Scientist: The target is a RING-type E3 ubiquitin transferase from Brassica, and the chain shown may be only one domain of it.
Target sequence: MYRFFFQVPDYLCCNITLEIFRDPVISPSGVTCERAAILEHINKVGKFDPITREKLDPSKLVPNLAIKEAVAAYLERHVWAYKVGS
Starting binder sequence: QKKLLTRARAKRALRRVLKAASPEDASDFIYYTHKVLKNPEAFRKFLKLAAAGDVDGLRALIKEVAPEVDLKHAREIHEKMVRFVKEELAQ

This is the structural model for those sequences.
């Protein structure tokens, strides 16, 4: 878990966890989620995207490399804000 | 000294509620949270109600923003929300 001293841009944060992405995956509907969070949701709740409520096939999730690179660049510029949780 | 309920503090409180919610409520609460965070007027109302500890107002906000959501444990969820917000404001 990370604690940031300033607001992280929303597009770098998962809508399920409300935290900065570590392993972003994108569905065919175009929604990006944290891999562990969406897989946990599918396992415990059902095979649908909790944001859009559309049917979601986990085999169709692929890495969102653009967001992953954007997060890496953001963290590089803000290295002192990158802390492992307490 | 009274601290402000910032977006970051509100998001931390929301995340704690999500982690404490039952699986059947968690999905609906994620959906509601998304609708609130994406709507500036809804978020402003959320901040005001949460900072004031207004559990009934927070429950009414769900019906306004996401009327299709029916949380099975709505009162408990919002009581936890208010508690976690209070903890954020004390830091």
């Amino acid at each position: 878990m990370y604690r940031f001293f300033f607001q992280v841009p929303d597009y770098l944060c998962c809508n399920i966890t409300l935290e900065i992405f570590r392993d972003p995956v994108i569905s065919p509907s175009g929604v990006t989620c944290e891999r562990a969070a969406i897989l946990e949701h599918i396992n415990k709740v059902g095979k649908f995207d909790p944001i859009t409520r559309e049917k979601l096939d986990p085999s169709k999730l692929v890495p969102n490399l653009a967001i992953k690179e954007a997060v890496a660049a953001y963290l590089e510029r803000h290295v002192w804000a990158y802390k492992v949780g307490s | 000294q009274k601290k402000l309920l910032t977006r970051a503090r509100a998001k931390r409180a929301l995340r704690r509620v999500l982690k404490a919610a039952s699986p059947e409520d968690a999905s609906d609460f994620i959906y509601y949270t998304h609708k609130v965070l994406k709507n500036p007027e809804a978020f402003r109302k959320f901040l005001k109600l949460a900072a004031a500890g207004d559990v009934d107002g927070l429950r009414a906000l769900i019906k306004e923003v996401a009327p299709e959501v029916d949380l099975k444990h709505a009162r408990e969820i919002h009581e936890k929300m208010v508690r976690f917000v209070k903890e954020e404001l004390a830091q």
Everything here is computed, the structures and the outcomes alike: a structure prediction model's interface score, not a laboratory assay, decides how each variant fares. Take H34→Q first, in the binder's helix 2. Is it a favourable change for binding the target?

Colleague: No, it is predicted to be unfavourable. The binder's H34 packs against the target's I51. Q34 keeps that contact, adds packing on the target's N15 and hydrogen-bonds to N15's backbone. On contacts alone it looks richer, so they don't explain the loss. The starting design remains the current lead.

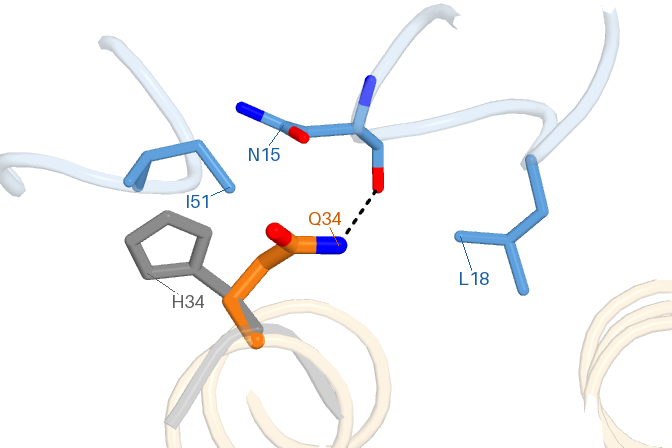
Close-up of H34→Q near the target's N15, L18 and I51, with the old side chain gray, the new one orange and the target's residues blue. Each close-up shows one of several predicted models, with close polar atoms joined by dashes; a bond that most other predictions lack is treated as absent in the text.

Scientist: Next is A90→S, in helix 5 near the binder's C-terminus. Does this variant bind more or less avidly than the current lead?

Colleague: About equally avidly, by prediction. Neither alanine nor serine has a steady contact with the target. A small side chain gives way to another small, slightly more polar one away from the interface, which probably explains why little changes. The lead stays as it is.

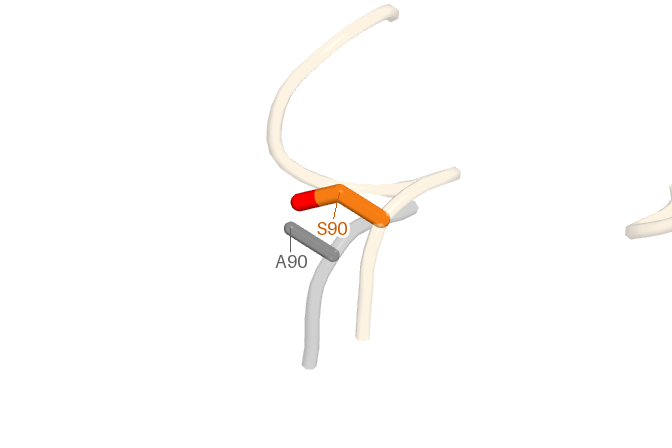
Close-up of A90→S, with no target residue close enough to be drawn.

Scientist: Now T33→R, in helix 2. Is the variant predicted to be an improvement on the current lead?

Colleague: Yes, a large improvement. T33 only packs on the target's L18. R33 keeps that contact and also hydrogen-bonds to the backbone of the target's N15 and I16. The likely reason is arginine's longer, polar side chain, which can serve the loop's backbone while still lying against a leucine. T33→R is carried forward as the current lead.

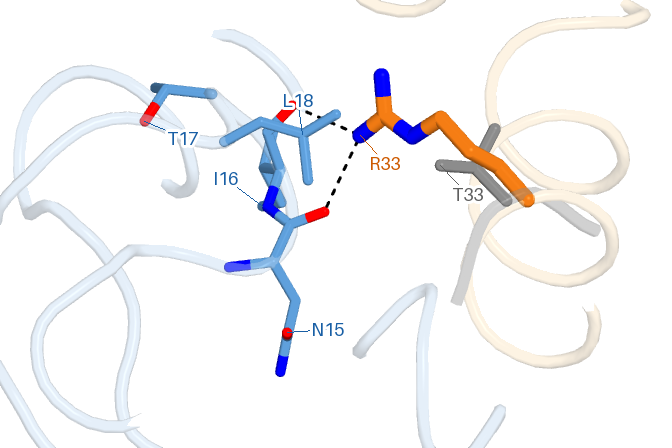
Close-up of T33→R beside the target's N15, I16, T17 and L18.

Scientist: At the same position, R33→P. Is that favourable for binding?

Colleague: No, it is predicted to be strongly unfavourable. R33's backbone hydrogen bonds and its packing on the target's L18 have no dependable replacement, because the model no longer settles on a credible placement for the variant. Proline fits poorly within a helix, so the mutation may disturb helix 2 as well as remove a useful side chain. R33 stays.

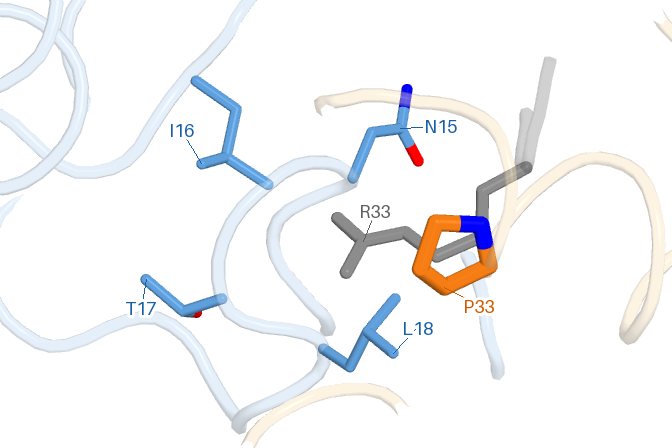
Close-up of R33→P beside the target's N15, I16, T17 and L18.

Scientist: L47→K moves us to helix 3. Does it bind more or less avidly than the current lead?

Colleague: Less avidly, by prediction. Residue 47 has no steady target contact before or after, so any effect is indirect. Elsewhere, the binder's R15 loses its salt bridge to the target's E19 and its packing on T17, while S27 loses F48. In return, the binder's L18 packs on the target's L18, P23 on K44 and I30 on I51. Losing the R15 charge pair may outweigh those gains, but why a change at 47 shifts them is unclear. The lead is unchanged.

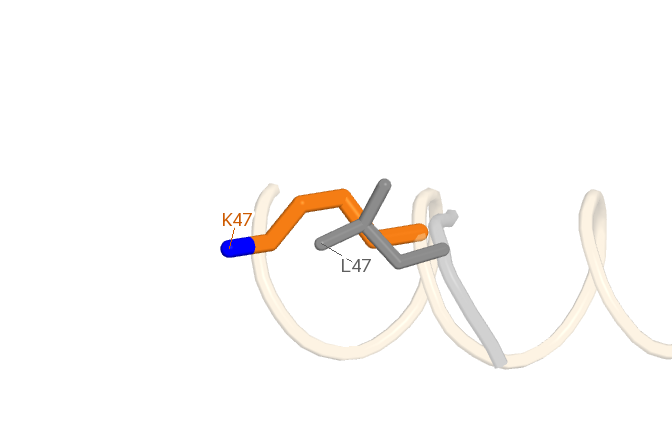
Close-up of L47→K with the old binder laid onto the new pose, and no target residue close enough to be drawn.

Scientist: Two mutations together now: S27→D in helix 2 and E68→Y in a loop. Is this variant an improvement?

Colleague: No, it is predicted to be a large step backward. S27 packs on the target's F48; D27 instead hydrogen-bonds to H41 and packs on V45. Neither E68 nor Y68 makes a steady contact. The binder's R15 also loses a hydrogen bond to the backbone of the target's L18. Swapping an aromatic contact for a charged side chain's new partners may be a poor trade, but the pair can't be separated here. Neither mutation is kept.

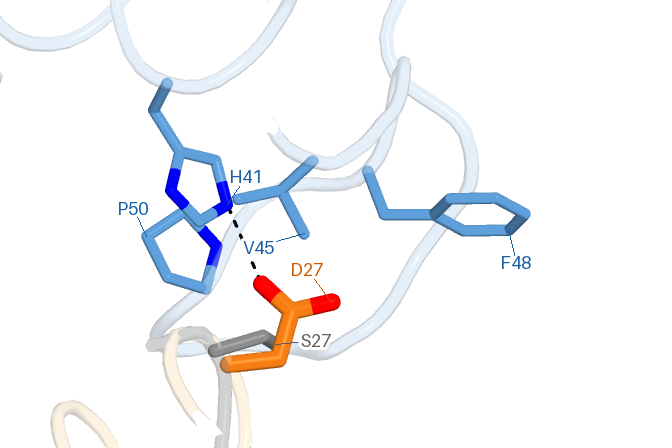
Close-up of S27→D near the target's H41, V45, F48 and P50.

Scientist: Another pair, both in helix 2: P23→V and S27→G. Is the combination favourable?

Colleague: Yes, it is predicted to be favourable, by a plain margin. P23 merely grazes the target's K44 and V45, whereas V23 packs properly on V45. S27's packing on F48 gives way to G27's faint touches on H41, V45, F48 and P50. The valine-to-valine contact, greasy against greasy, is a plausible source of the gain, though the two mutations are never tested apart. Both join T33→R in the current lead.

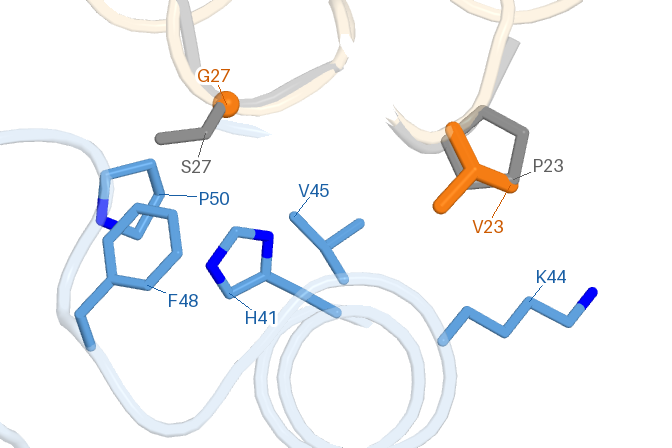
Close-up of P23→V and S27→G near the target's H41, K44, V45, F48 and P50.

Scientist: Staying at that site, V23→Y. Does it bind more or less avidly?

Colleague: About equally avidly, by prediction. V23 packs on the target's V45; Y23 does too, and adds packing on K44 and a hydrogen bond to it. The extra contacts bring no clear gain, and they don't show why. The position seems to accept either a small aliphatic or a larger aromatic side chain. V23 remains.

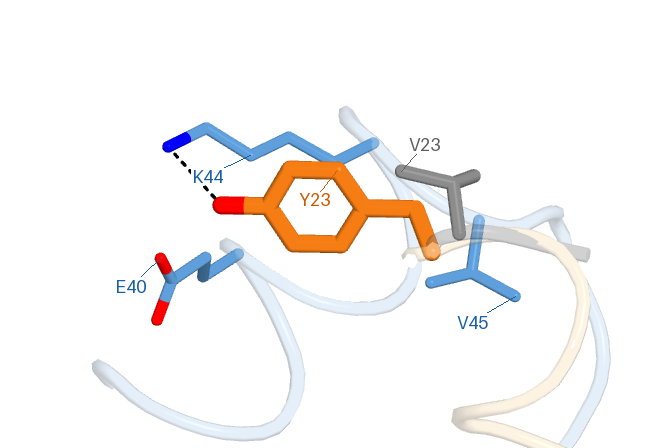
Close-up of V23→Y near the target's E40, K44 and V45.

Scientist: L4→E, near the start of helix 1. Is it predicted to improve on the current lead?

Colleague: No, it comes out roughly equal. L4 lightly touches the target's Q7, and E4 lightly touches F5 and Q7. With so little contact either way, even a switch from greasy to charged probably has little to act on. The lead keeps L4.

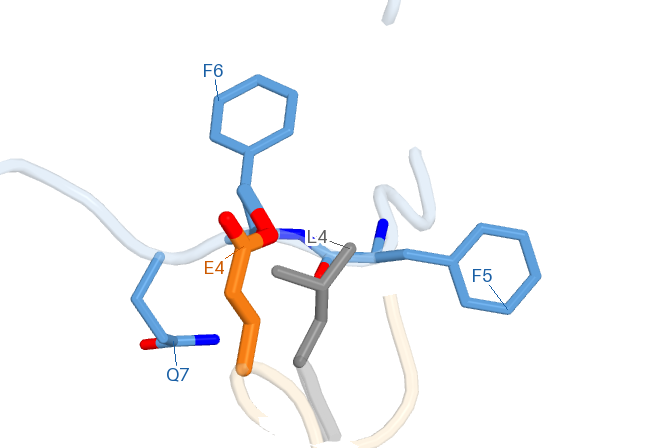
Close-up of L4→E near the target's F5, F6 and Q7.

Scientist: R15→E, further along helix 1. Favourable or not?

Colleague: Strongly unfavourable, by prediction. R15 packs on the target's T17, L18 and E19 and forms a salt bridge with E19. E15 loses all of that and puts a negative charge close to E19's own. Attraction turning into repulsion is the likely reason. R15 stays.

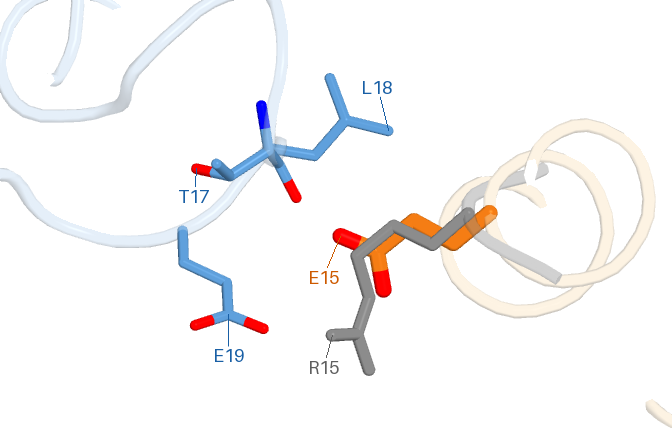
Close-up of R15→E beside the target's T17, L18 and E19.

Scientist: A8→R, also in helix 1. More avid or less?

Colleague: Equally avid, or nearly so, in the prediction. A8 just grazes the target's Q7, while R8 hydrogen-bonds to the backbone of F4. Elsewhere, the binder's L4 now packs on Q7, and the backbone of its E68 hydrogen-bonds to the target's R53. These added contacts don't translate into a better rank, and nothing in them says why. A8 is retained.

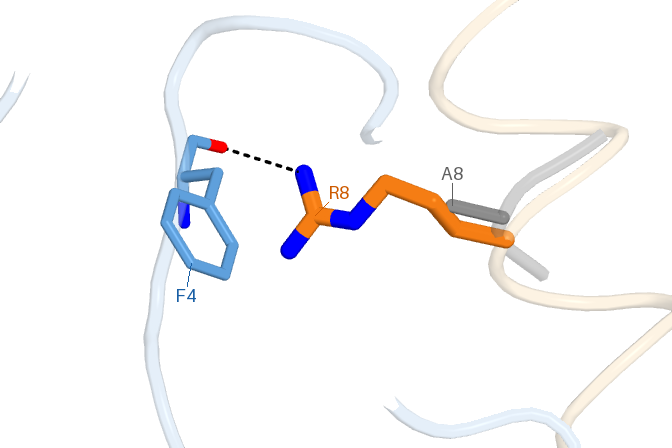
Close-up of A8→R near the target's F4.

Scientist: L5→F and R12→A together, both in helix 1. Is this variant an improvement?

Colleague: No, it is predicted to be roughly equal. None of the four side chains, old or new, holds a steady contact with the target. That probably leaves the interface much as it was, despite an added aromatic ring and a lost positive charge. The lead doesn't change.

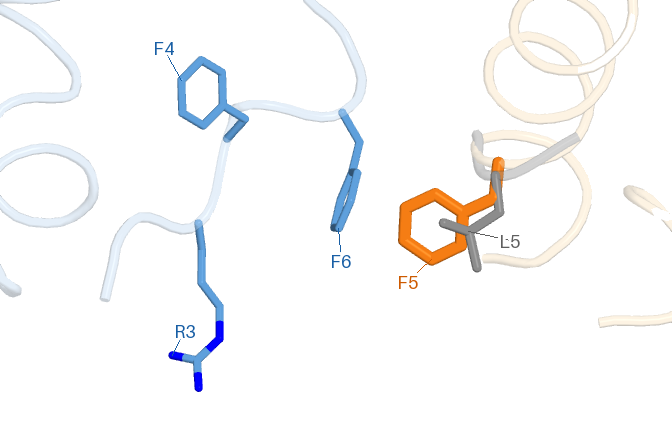
Close-up of L5→F near the target's R3, F4 and F6.

Scientist: R7→L in helix 1, paired with L37→V in helix 2. Is that favourable?

Colleague: No, it is predicted to be unfavourable. R7 holds a salt bridge with the target's D10, while L7 only brushes Q7. L37 packs on the target's L18, and the shorter V37 loses that contact. The binder's K38 picks up a salt bridge with D10 and its H34 packs on N15, yet the variant still falls behind. Losing a charge pair and a greasy contact together fits the result, but their shares are unknown. R7 and L37 both stay.

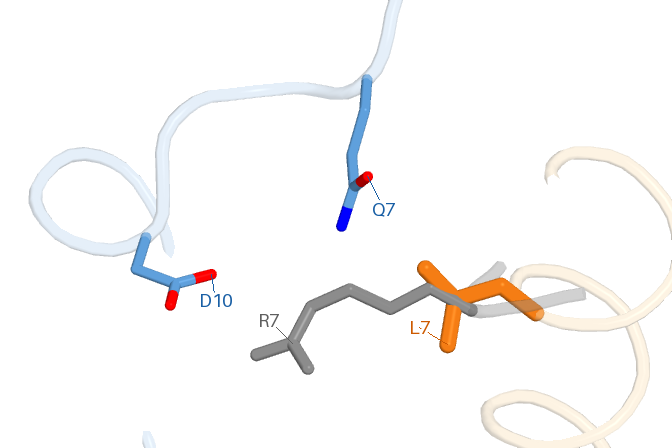
Close-up of R7→L near the target's Q7 and D10.

Scientist: Two neighbouring loop positions: E68→Y and V69→L. More or less avid than the current lead?

Colleague: Far less avid, by prediction. E68 and V69 each lightly touch the target's R53, and the model finds no trustworthy placement for the variant. Such light contacts don't explain so large a loss. E68→Y also features in the earlier failing pair with S27→D, which makes it suspect, but it is never tested alone. The lead keeps E68 and V69.

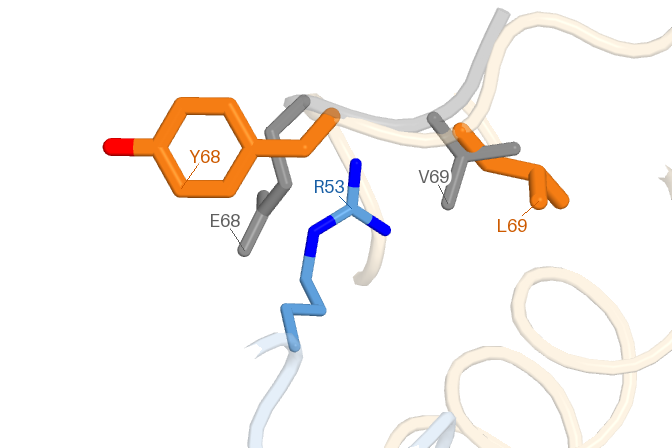
Close-up of E68→Y and V69→L near the target's R53, with the variant laid onto the earlier design's pose.

Scientist: Back to position 8 in helix 1, with A8→S. Is it an improvement?

Colleague: No, it is predicted to be roughly equal. Alanine and serine both just graze the target's Q7. They are similar in size, and the added polarity gains no steady partner, so a flat result is unsurprising. A8 remains.

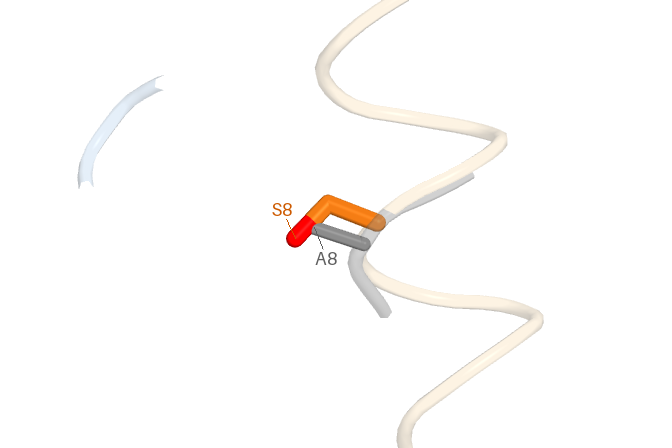
Close-up of A8→S, with no target residue close enough to be drawn.

Scientist: L5→F on its own, then. Is it favourable?

Colleague: Neutral, by prediction. The binder's L5 has no steady target contact; its replacement packs on the target's own F5. One aromatic contact at this edge of the interface seems to add little. L5 stays in the lead.

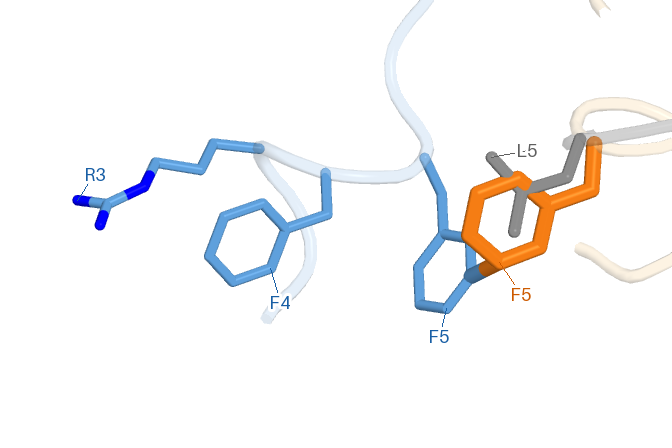
Close-up of L5→F near the target's R3, F4 and F5.

Scientist: R7→K in helix 1 with H34→F in helix 2. Does this variant bind more or less avidly?

Colleague: Far less avidly, by prediction. K7 preserves the salt bridge with the target's D10, and F34 keeps H34's packing on I51 while adding N15. The binder's V23 shifts its packing from V45 to K44. Those contacts don't account for a loss this large, and the two mutations can't be told apart. Neither is adopted.

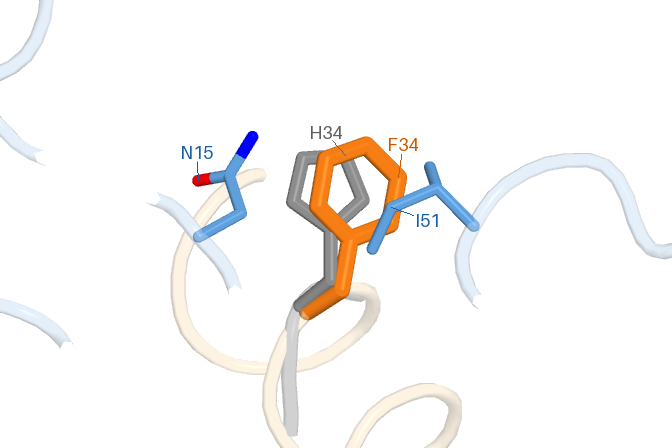
Close-up of H34→F near the target's N15 and I51.

Scientist: Which design stands as the overall best?

Colleague: The one carrying T33→R, P23→V and S27→G, predicted to be far better than the start, with a confident modelled interface.
Final binder sequence: QKKLLTRARAKRALRRVLKAASVEDAGDFIYYRHKVLKNPEAFRKFLKLAAAGDVDGLRALIKEVAPEVDLKHAREIHEKMVRFVKEELAQ

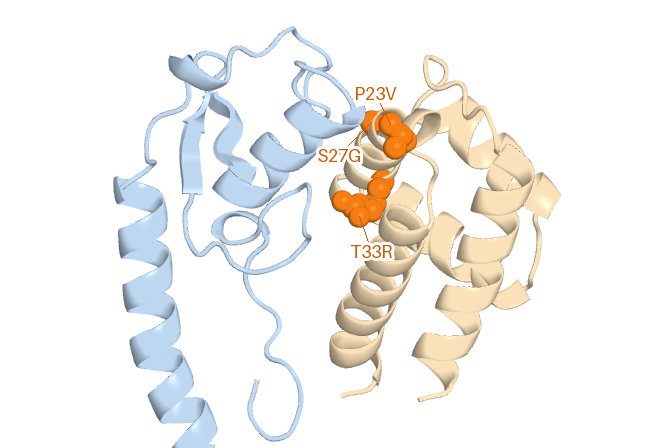
The whole final complex, with the target pale blue, the binder pale orange and the side chains that differ from the start as orange spheres.

Scientist: What does this target want from a binder?

Colleague: The predictions favor two helices that combine well-placed charge with greasy packing. On helix 1, positive side chains suit the target's acidic residues: R7 and K11 pair with D10, and R15 with E19. Reversing the charge at 15 is heavily penalized. On helix 2, D28 pairs with the target's R53.

Position 33 wants a long side chain that can reach the backbone of N15 and I16 while packing on L18; arginine does this, and proline should be avoided. I30 packs on I16 and P50, Y31 on I51 and R53, and L37 on L18. Keeping L37 looks prudent, though its one replacement came with the loss of R7. Position 23 accepts valine or tyrosine against V45. Glycine at 27 is acceptable alongside V23, while aspartate there is doubtful.

H34 is best left alone: glutamine is worse, and phenylalanine appears in a failing pair. L47 also merits caution despite lying off the interface, as does tyrosine at 68. Positions 4, 5, 8 and 90 tolerate the changes tried but offer no predicted gain. More contacts don't guarantee a better rank, and whether any of these designs really binds remains unknown.